Interviewer: The target is an IPT/TIG domain-containing protein from Candidatus Nitrosotalea sp. TS.

Target sequence: MTIQLDKSPPIYSTGSLVQISGTGAGQQVGVIISILASNSTLVTLDIQSTNRGDYSTEWLVPTSFSTGSYTVQVKTIVGTITTPITIQ

Starting nanobody, numbered sequentially along the chain: QVQLVESGGGSVQAGGSLRLSCAASGRTSSIDQVAWFRQAPGKERENVAVISISSGSTYYAESVKGRFTISRDNAKNTVYLQMNSLKPEDTAVYYCAASVILGRIGNNLYQKLYWGQGTQVTVSS

Predicted starting complex, target first:
């Protein structure tokens, strides 16, 4: 299972759109995407994978979102993967 | 669930004005923010403006500051983009998007983003 953000390095402003995608999630399964601060979950997106096991979604960073370092977590029946994200 | 319908697109000469509308229906009380995005041929989709429905706080891309104004009419569940002093570079398909809060558990906000179909804006010199 993979996770990919549309920017490298993954640095975004408030009000910007974050594209989150990946492969190997399992066919037509639930995909739980979370934005984590340390050990606290701040945002959850609940989507479904394709019949090929791919997933793709977009997250609009709230204008009031605090600047800092966060983690994007993707959890499916296959497992859990994370990648860092920075909001500045 | 939320449905968004854009209107007000069209063709205009440089220096002209257009007003776009984004009408929301469905569970509109759950809408947190509405944003306008645009995508020109061969370019990536870019944020144009954002408004918080509850606070009225706004954000604008640098390329449109001073020319575009985002506003809301909560009674009509409609967000507007007033586009003044239009330039050929503003030619794009304009999309509205709504960030919806589906629920909250502690600090965790369950969110979903809904998109409109897009409306074409063409600015000729």

Designer: All the structures and outcomes here are computed predictions, not experimental measurements.

Interviewer: Is the change L113G predicted to be enhancing, neutral or detrimental for affinity?

Designer: Strongly detrimental. Leu113, in the binder's CDR3, rests against the target's Glu58 and Leu60. With glycine, no reliable complex emerges, which suggests that this hydrophobic side chain helps anchor the binder.

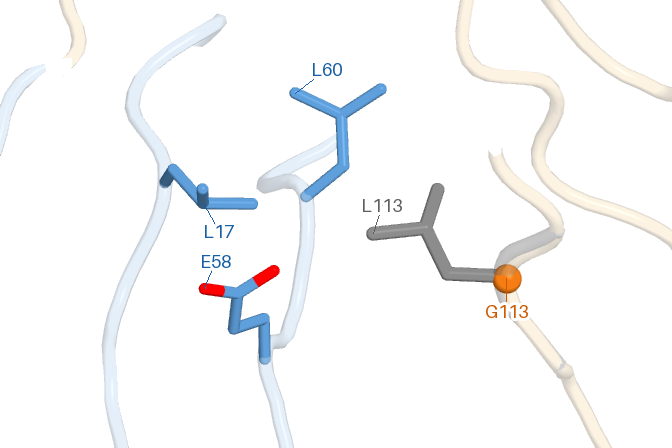
L113G near the target's Leu17, Glu58 and Leu60, with the old side chain gray, the new residue orange and target residues blue. The close-ups each come from a single predicted structure, whose polar contacts are dashed; the discussion ignores those that don't recur across predictions.

Interviewer: In what direction, if any, does Y110T move predicted binding?

Designer: Downward. The CDR3 tyrosine lies against the target's Thr44, whereas threonine only grazes it. The smaller side chain probably cannot replace the ring's broad surface.

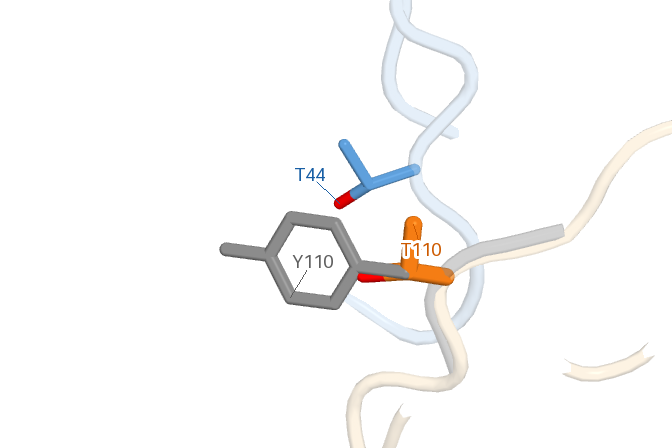
Y110T beside the target's Thr44.

Interviewer: A35S: good idea or bad idea for binding?

Designer: Bad idea; predicted binding drops. Alanine and serine at this CDR1 position both just brush the target's Leu60. The binder's Gln33 gains contact with Leu60 but loses a hydrogen bond to the target's Thr63, so the added hydroxyl may disturb its surroundings.

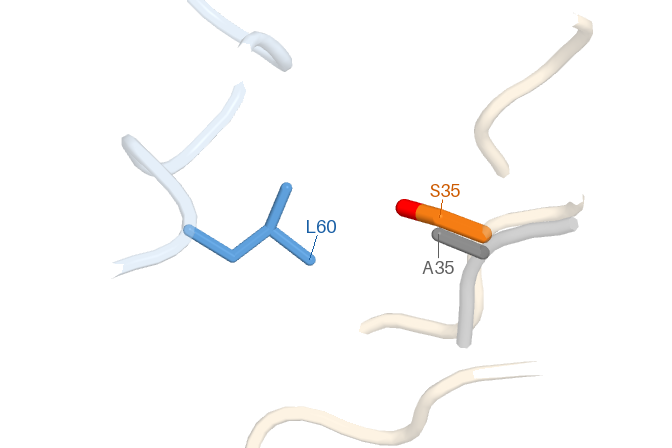
A35S beside the target's Leu60.

Interviewer: How does the Q33Y candidate bind compared with the parent sequence?

Designer: Far more weakly, by prediction. Gln33 in CDR1 sits against the target's Pro62 and hydrogen-bonds to Thr63, including its backbone. Tyrosine yields no dependable binding arrangement, perhaps because its bulky ring cannot reproduce those bonds.

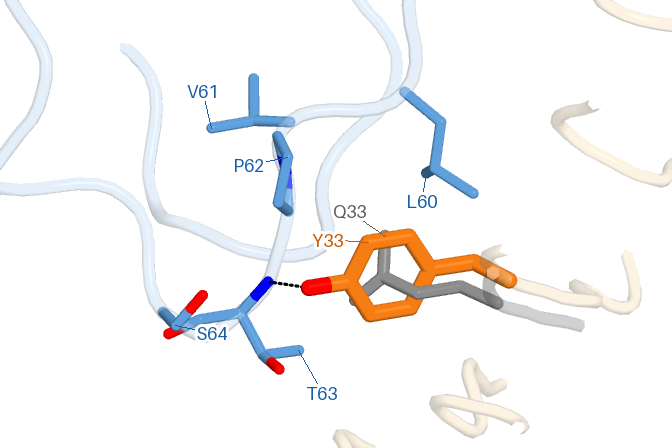
Q33Y with the target's Leu60 through Ser64.

Interviewer: How would you classify the effect of N108Q?

Designer: Very detrimental to predicted affinity. Asn108 in CDR3 pairs its backbone with the target's Thr41 and hydrogen-bonds to both the side chain and backbone of Thr44. Glutamine still touches both threonines and bonds to Thr44, but the bonds to the target's backbone disappear. One extra methylene seems to spoil the geometry.

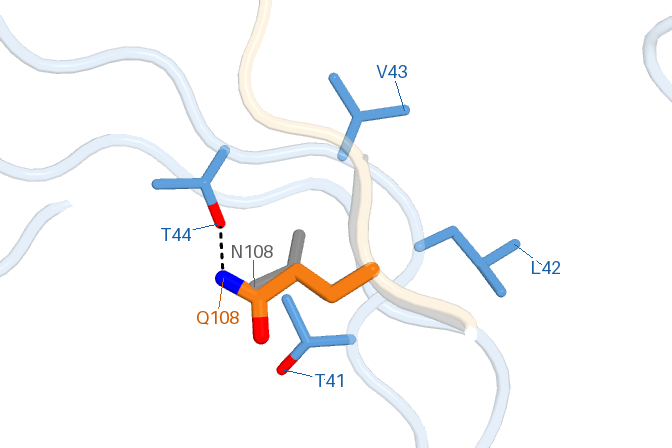
N108Q with the target's Thr41, Leu42, Val43 and Thr44.

Interviewer: Which way does Q111Y shift binding, if at all?

Designer: Upward in the prediction, so it enters the parent sequence. This CDR3 position keeps its contact with the target's Val43 and its backbone bond with Thr44, while giving up a hydrogen bond to the target's Trp59. Elsewhere, the binder's Tyr59 settles against the target's Gly15. An aromatic ring plausibly suits this nonpolar patch better than an amide.

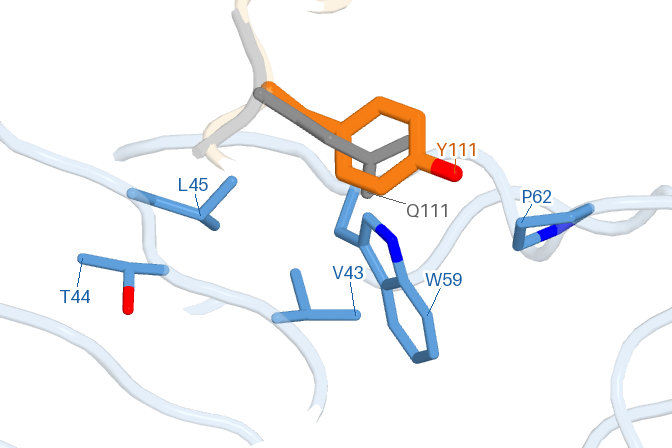
Q111Y with the target's Val43, Thr44, Leu45, Trp59 and Pro62.

Interviewer: Is Y110L a good idea or a bad one?

Designer: A bad one; modelled binding falls sharply. Leucine contacts the target's Thr44 as tyrosine does, but the binder's Ser99 loses its contact with the target's Leu60. Touching Thr44 is apparently not enough, and the ring may also help position CDR3.

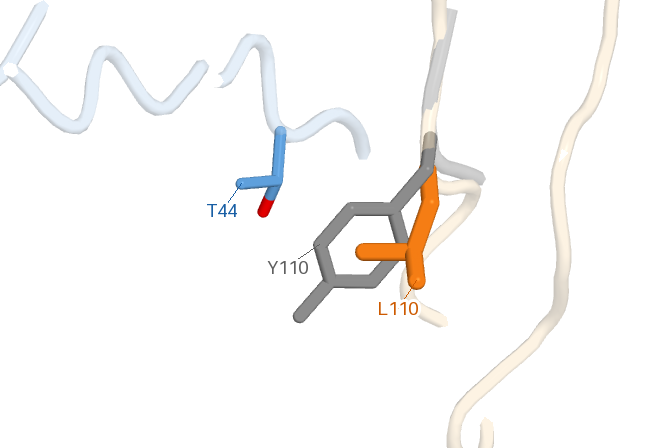
Y110L beside the target's Thr44.

Interviewer: Describe how A35I binds relative to the parent sequence.

Designer: It is expected to bind much more weakly. Alanine makes only glancing contact with the target's Leu60, yet isoleucine gives no credible complex. There is probably too little room for a branched side chain.

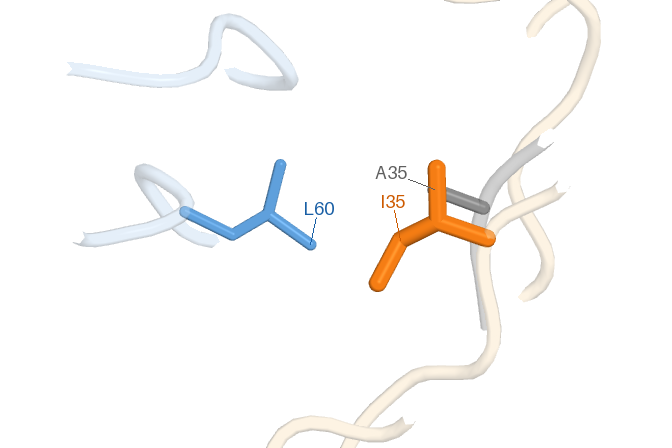
A35I beside the target's Leu60.

Interviewer: Is Y110K enhancing, neutral or detrimental?

Designer: Severely detrimental, as modelled. Lysine scarcely reaches the target's Thr44, and the binder's Ser99 again separates from the target's Leu60. A flexible, charged chain looks like a poor substitute for a flat ring.

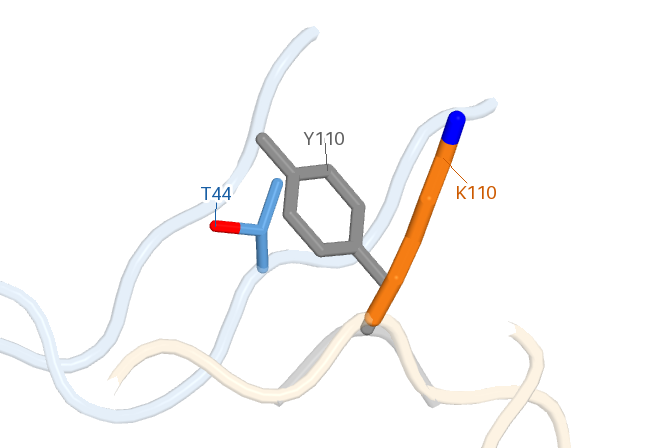
Y110K beside the target's Thr44.

Interviewer: Where does Y59T take predicted binding?

Designer: Upward, and the change is carried forward. The binder's Tyr59, in CDR2, lies against the target's Gly15, while threonine makes no lasting contact with the target. The binder's Val50 also loses contact with the target's Leu60. These losses don't explain the gain.

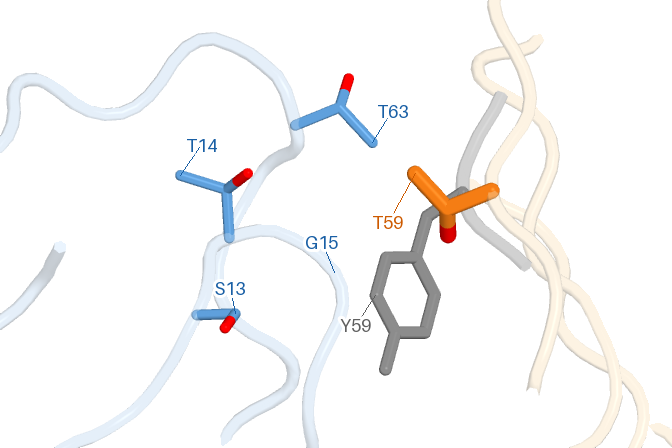
Y59T with the target's Ser13, Thr14, Gly15 and Thr63.

Interviewer: And Y110N, good or bad for binding?

Designer: Bad, with a large predicted drop. Asparagine only skims the target's Thr44 and Leu45. The binder's Leu113 gains contact with the target's Glu58, but the contact between the binder's Ser99 and the target's Leu60 goes. Small, aliphatic, charged and amide replacements all fall short, pointing to a need for tyrosine's size and shape.

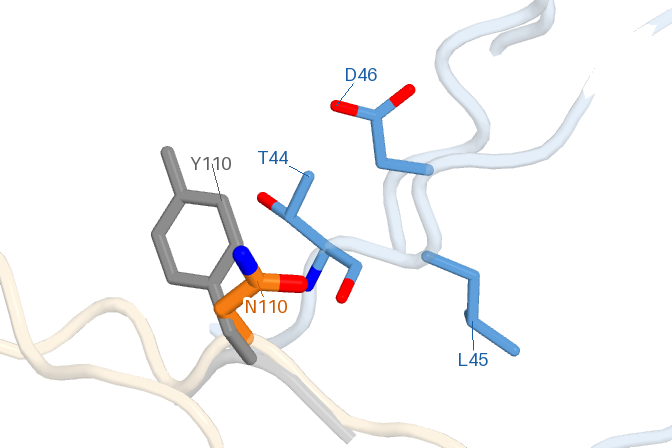
Y110N with the target's Thr44, Leu45 and Asp46.

Interviewer: How does the L109I candidate compare with the parent sequence?

Designer: It is predicted to bind about equally well, so leucine stays. Both residues form backbone hydrogen bonds from CDR3 to the target's Leu42 and Thr44. Because the main chain makes these contacts, a similar side chain can presumably stand in.

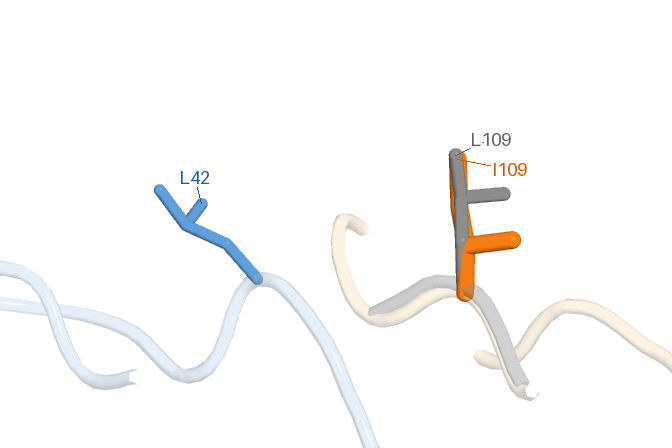
L109I beside the target's Leu42.

Interviewer: Classify the effect of Q33D on affinity.

Designer: Enhancing, by prediction, and it joins the parent sequence. Aspartate keeps both hydrogen bonds to the target's Thr63 and now nestles against that residue instead of Pro62. The binder's Leu113 also gains contact with the target's Glu58. A short carboxylate may be better placed than glutamine to accept bonds from Thr63's hydroxyl and backbone NH.

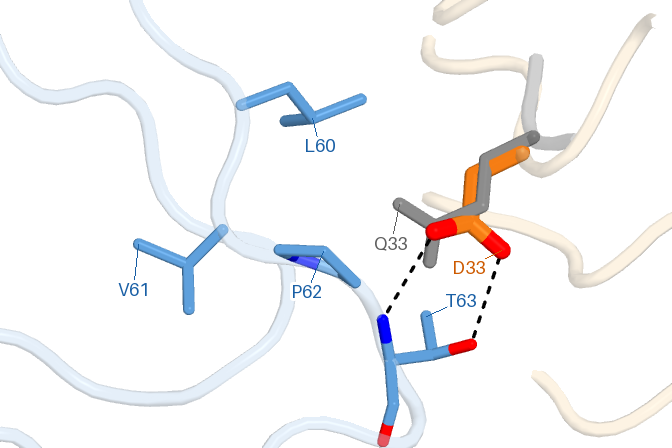
Q33D with the target's Leu60, Val61, Pro62 and Thr63.

Interviewer: In what direction, if any, does D33G move binding?

Designer: Steeply downward in the model. Glycine loses the bonds to the target's Thr63 and holds no stable contact. The binder's Val50 picks up the target's Leu60, but its Ala35, Asn47 and Trp115 lose their contacts with the target's Leu60, Gly15 and Leu17, respectively. The bonds to Thr63 appear to steady the wider interface.

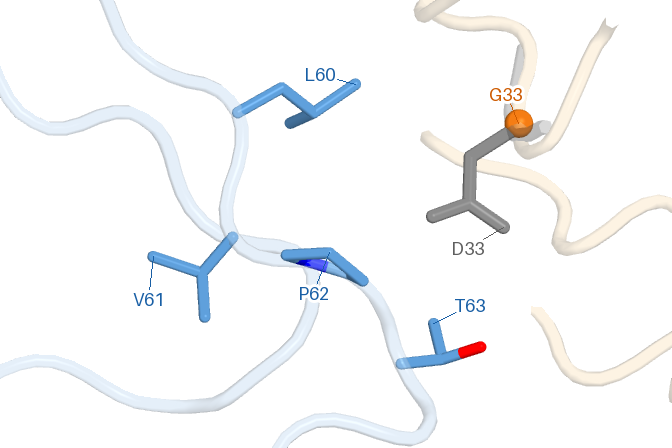
D33G with the target's Leu60, Val61, Pro62 and Thr63.

Interviewer: S99L: good idea or bad idea?

Designer: Bad idea; expected affinity falls a long way. Ser99 in CDR3 sits against the target's Leu60, and leucine touches both Leu60 and Pro62. The added contact doesn't account for the loss, though crowding is a possibility.

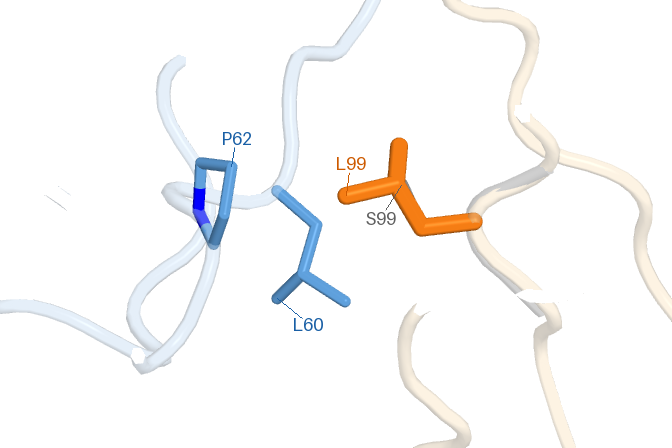
S99L with the target's Leu60 and Pro62.

Interviewer: Describe how N107F binds compared with the parent sequence.

Designer: Much the same, by prediction, so asparagine remains. Either residue at this CDR3 position only brushes the target's Thr41 and Leu42. The ring seems to find no surface to settle on.

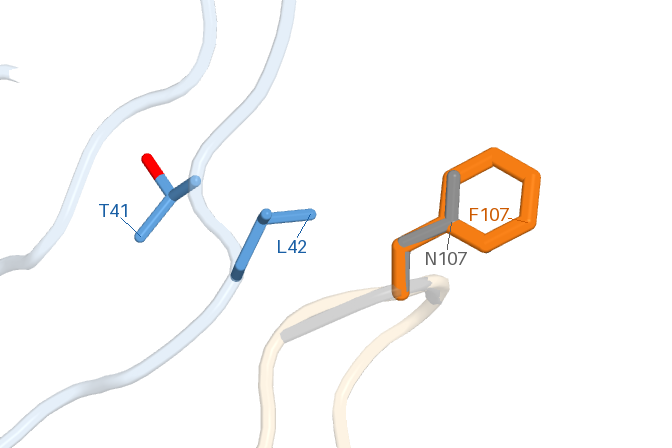
N107F with the target's Thr41 and Leu42.

Interviewer: Is A35F enhancing, neutral or detrimental?

Designer: Strongly detrimental to computed affinity. In the current parent sequence, Ala35 fits against the target's Leu60, and phenylalanine leaves no trustworthy complex. Together with serine and isoleucine, this suggests a position suited to something both small and nonpolar.

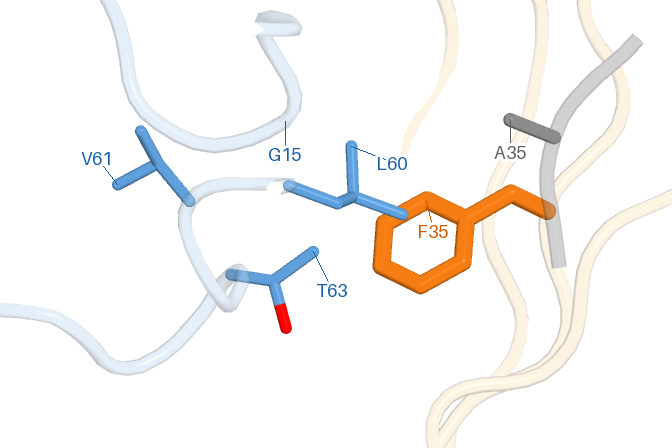
A35F with the target's Gly15, Leu60, Val61 and Thr63.

Interviewer: Which candidate comes out best overall?

Designer: The one carrying Q33D+Y59T+Q111Y. It is predicted to bind far better than the starting nanobody, and its interface is modelled with confidence.

Its sequence is: QVQLVESGGGSVQAGGSLRLSCAASGRTSSIDDVAWFRQAPGKERENVAVISISSGSTTYAESVKGRFTISRDNAKNTVYLQMNSLKPEDTAVYYCAASVILGRIGNNLYYKLYWGQGTQVTVSS

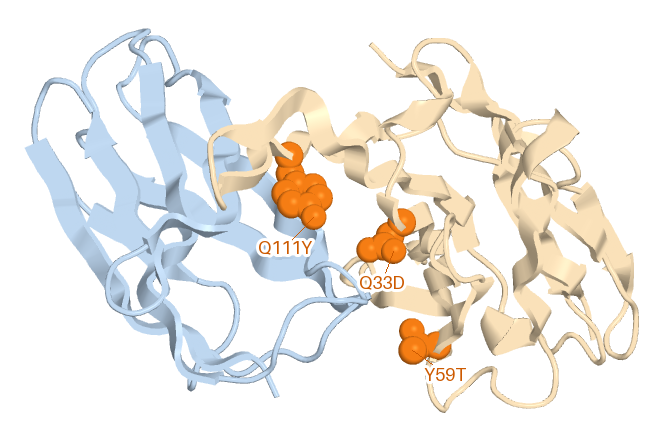
The final complex, with the target pale blue, the binder pale orange and side chains that differ from the start as orange spheres.

Interviewer: What does this target want from a binder?

Designer: The predictions favor a CDR3 that pairs with the target's strand from Thr41 to Thr44. On the binder, that means asparagine at 108 to bond with Thr44, backbone bonds from 109 and 111, and tyrosines at 110 and 111. Tyr110 covers Thr44, while Tyr111 meets the target's Val43 and Pro62.

Around the target's Leu60, they favor hydrophobic Leu113 alongside small Ala35 and Ser99. At the target's Thr63, a short hydrogen-bond acceptor, the binder's Asp33, does best. Threonine is preferred to tyrosine at binder position 59, for unclear reasons.

The framework contributes too, although no candidate changes these residues. Its Phe37 and Trp115 cover the target's Leu17, its Arg45 and Trp115 engage the target's Glu58 through a salt bridge and a hydrogen bond, and its Asn47 bonds to the backbone of the target's Gly15.

The predictions argue against adding bulk at binder positions 33, 35 or 99, putting a hydroxyl at 35, lengthening Asn108, removing the ring at 110, or cutting 33 or 113 back to glycine.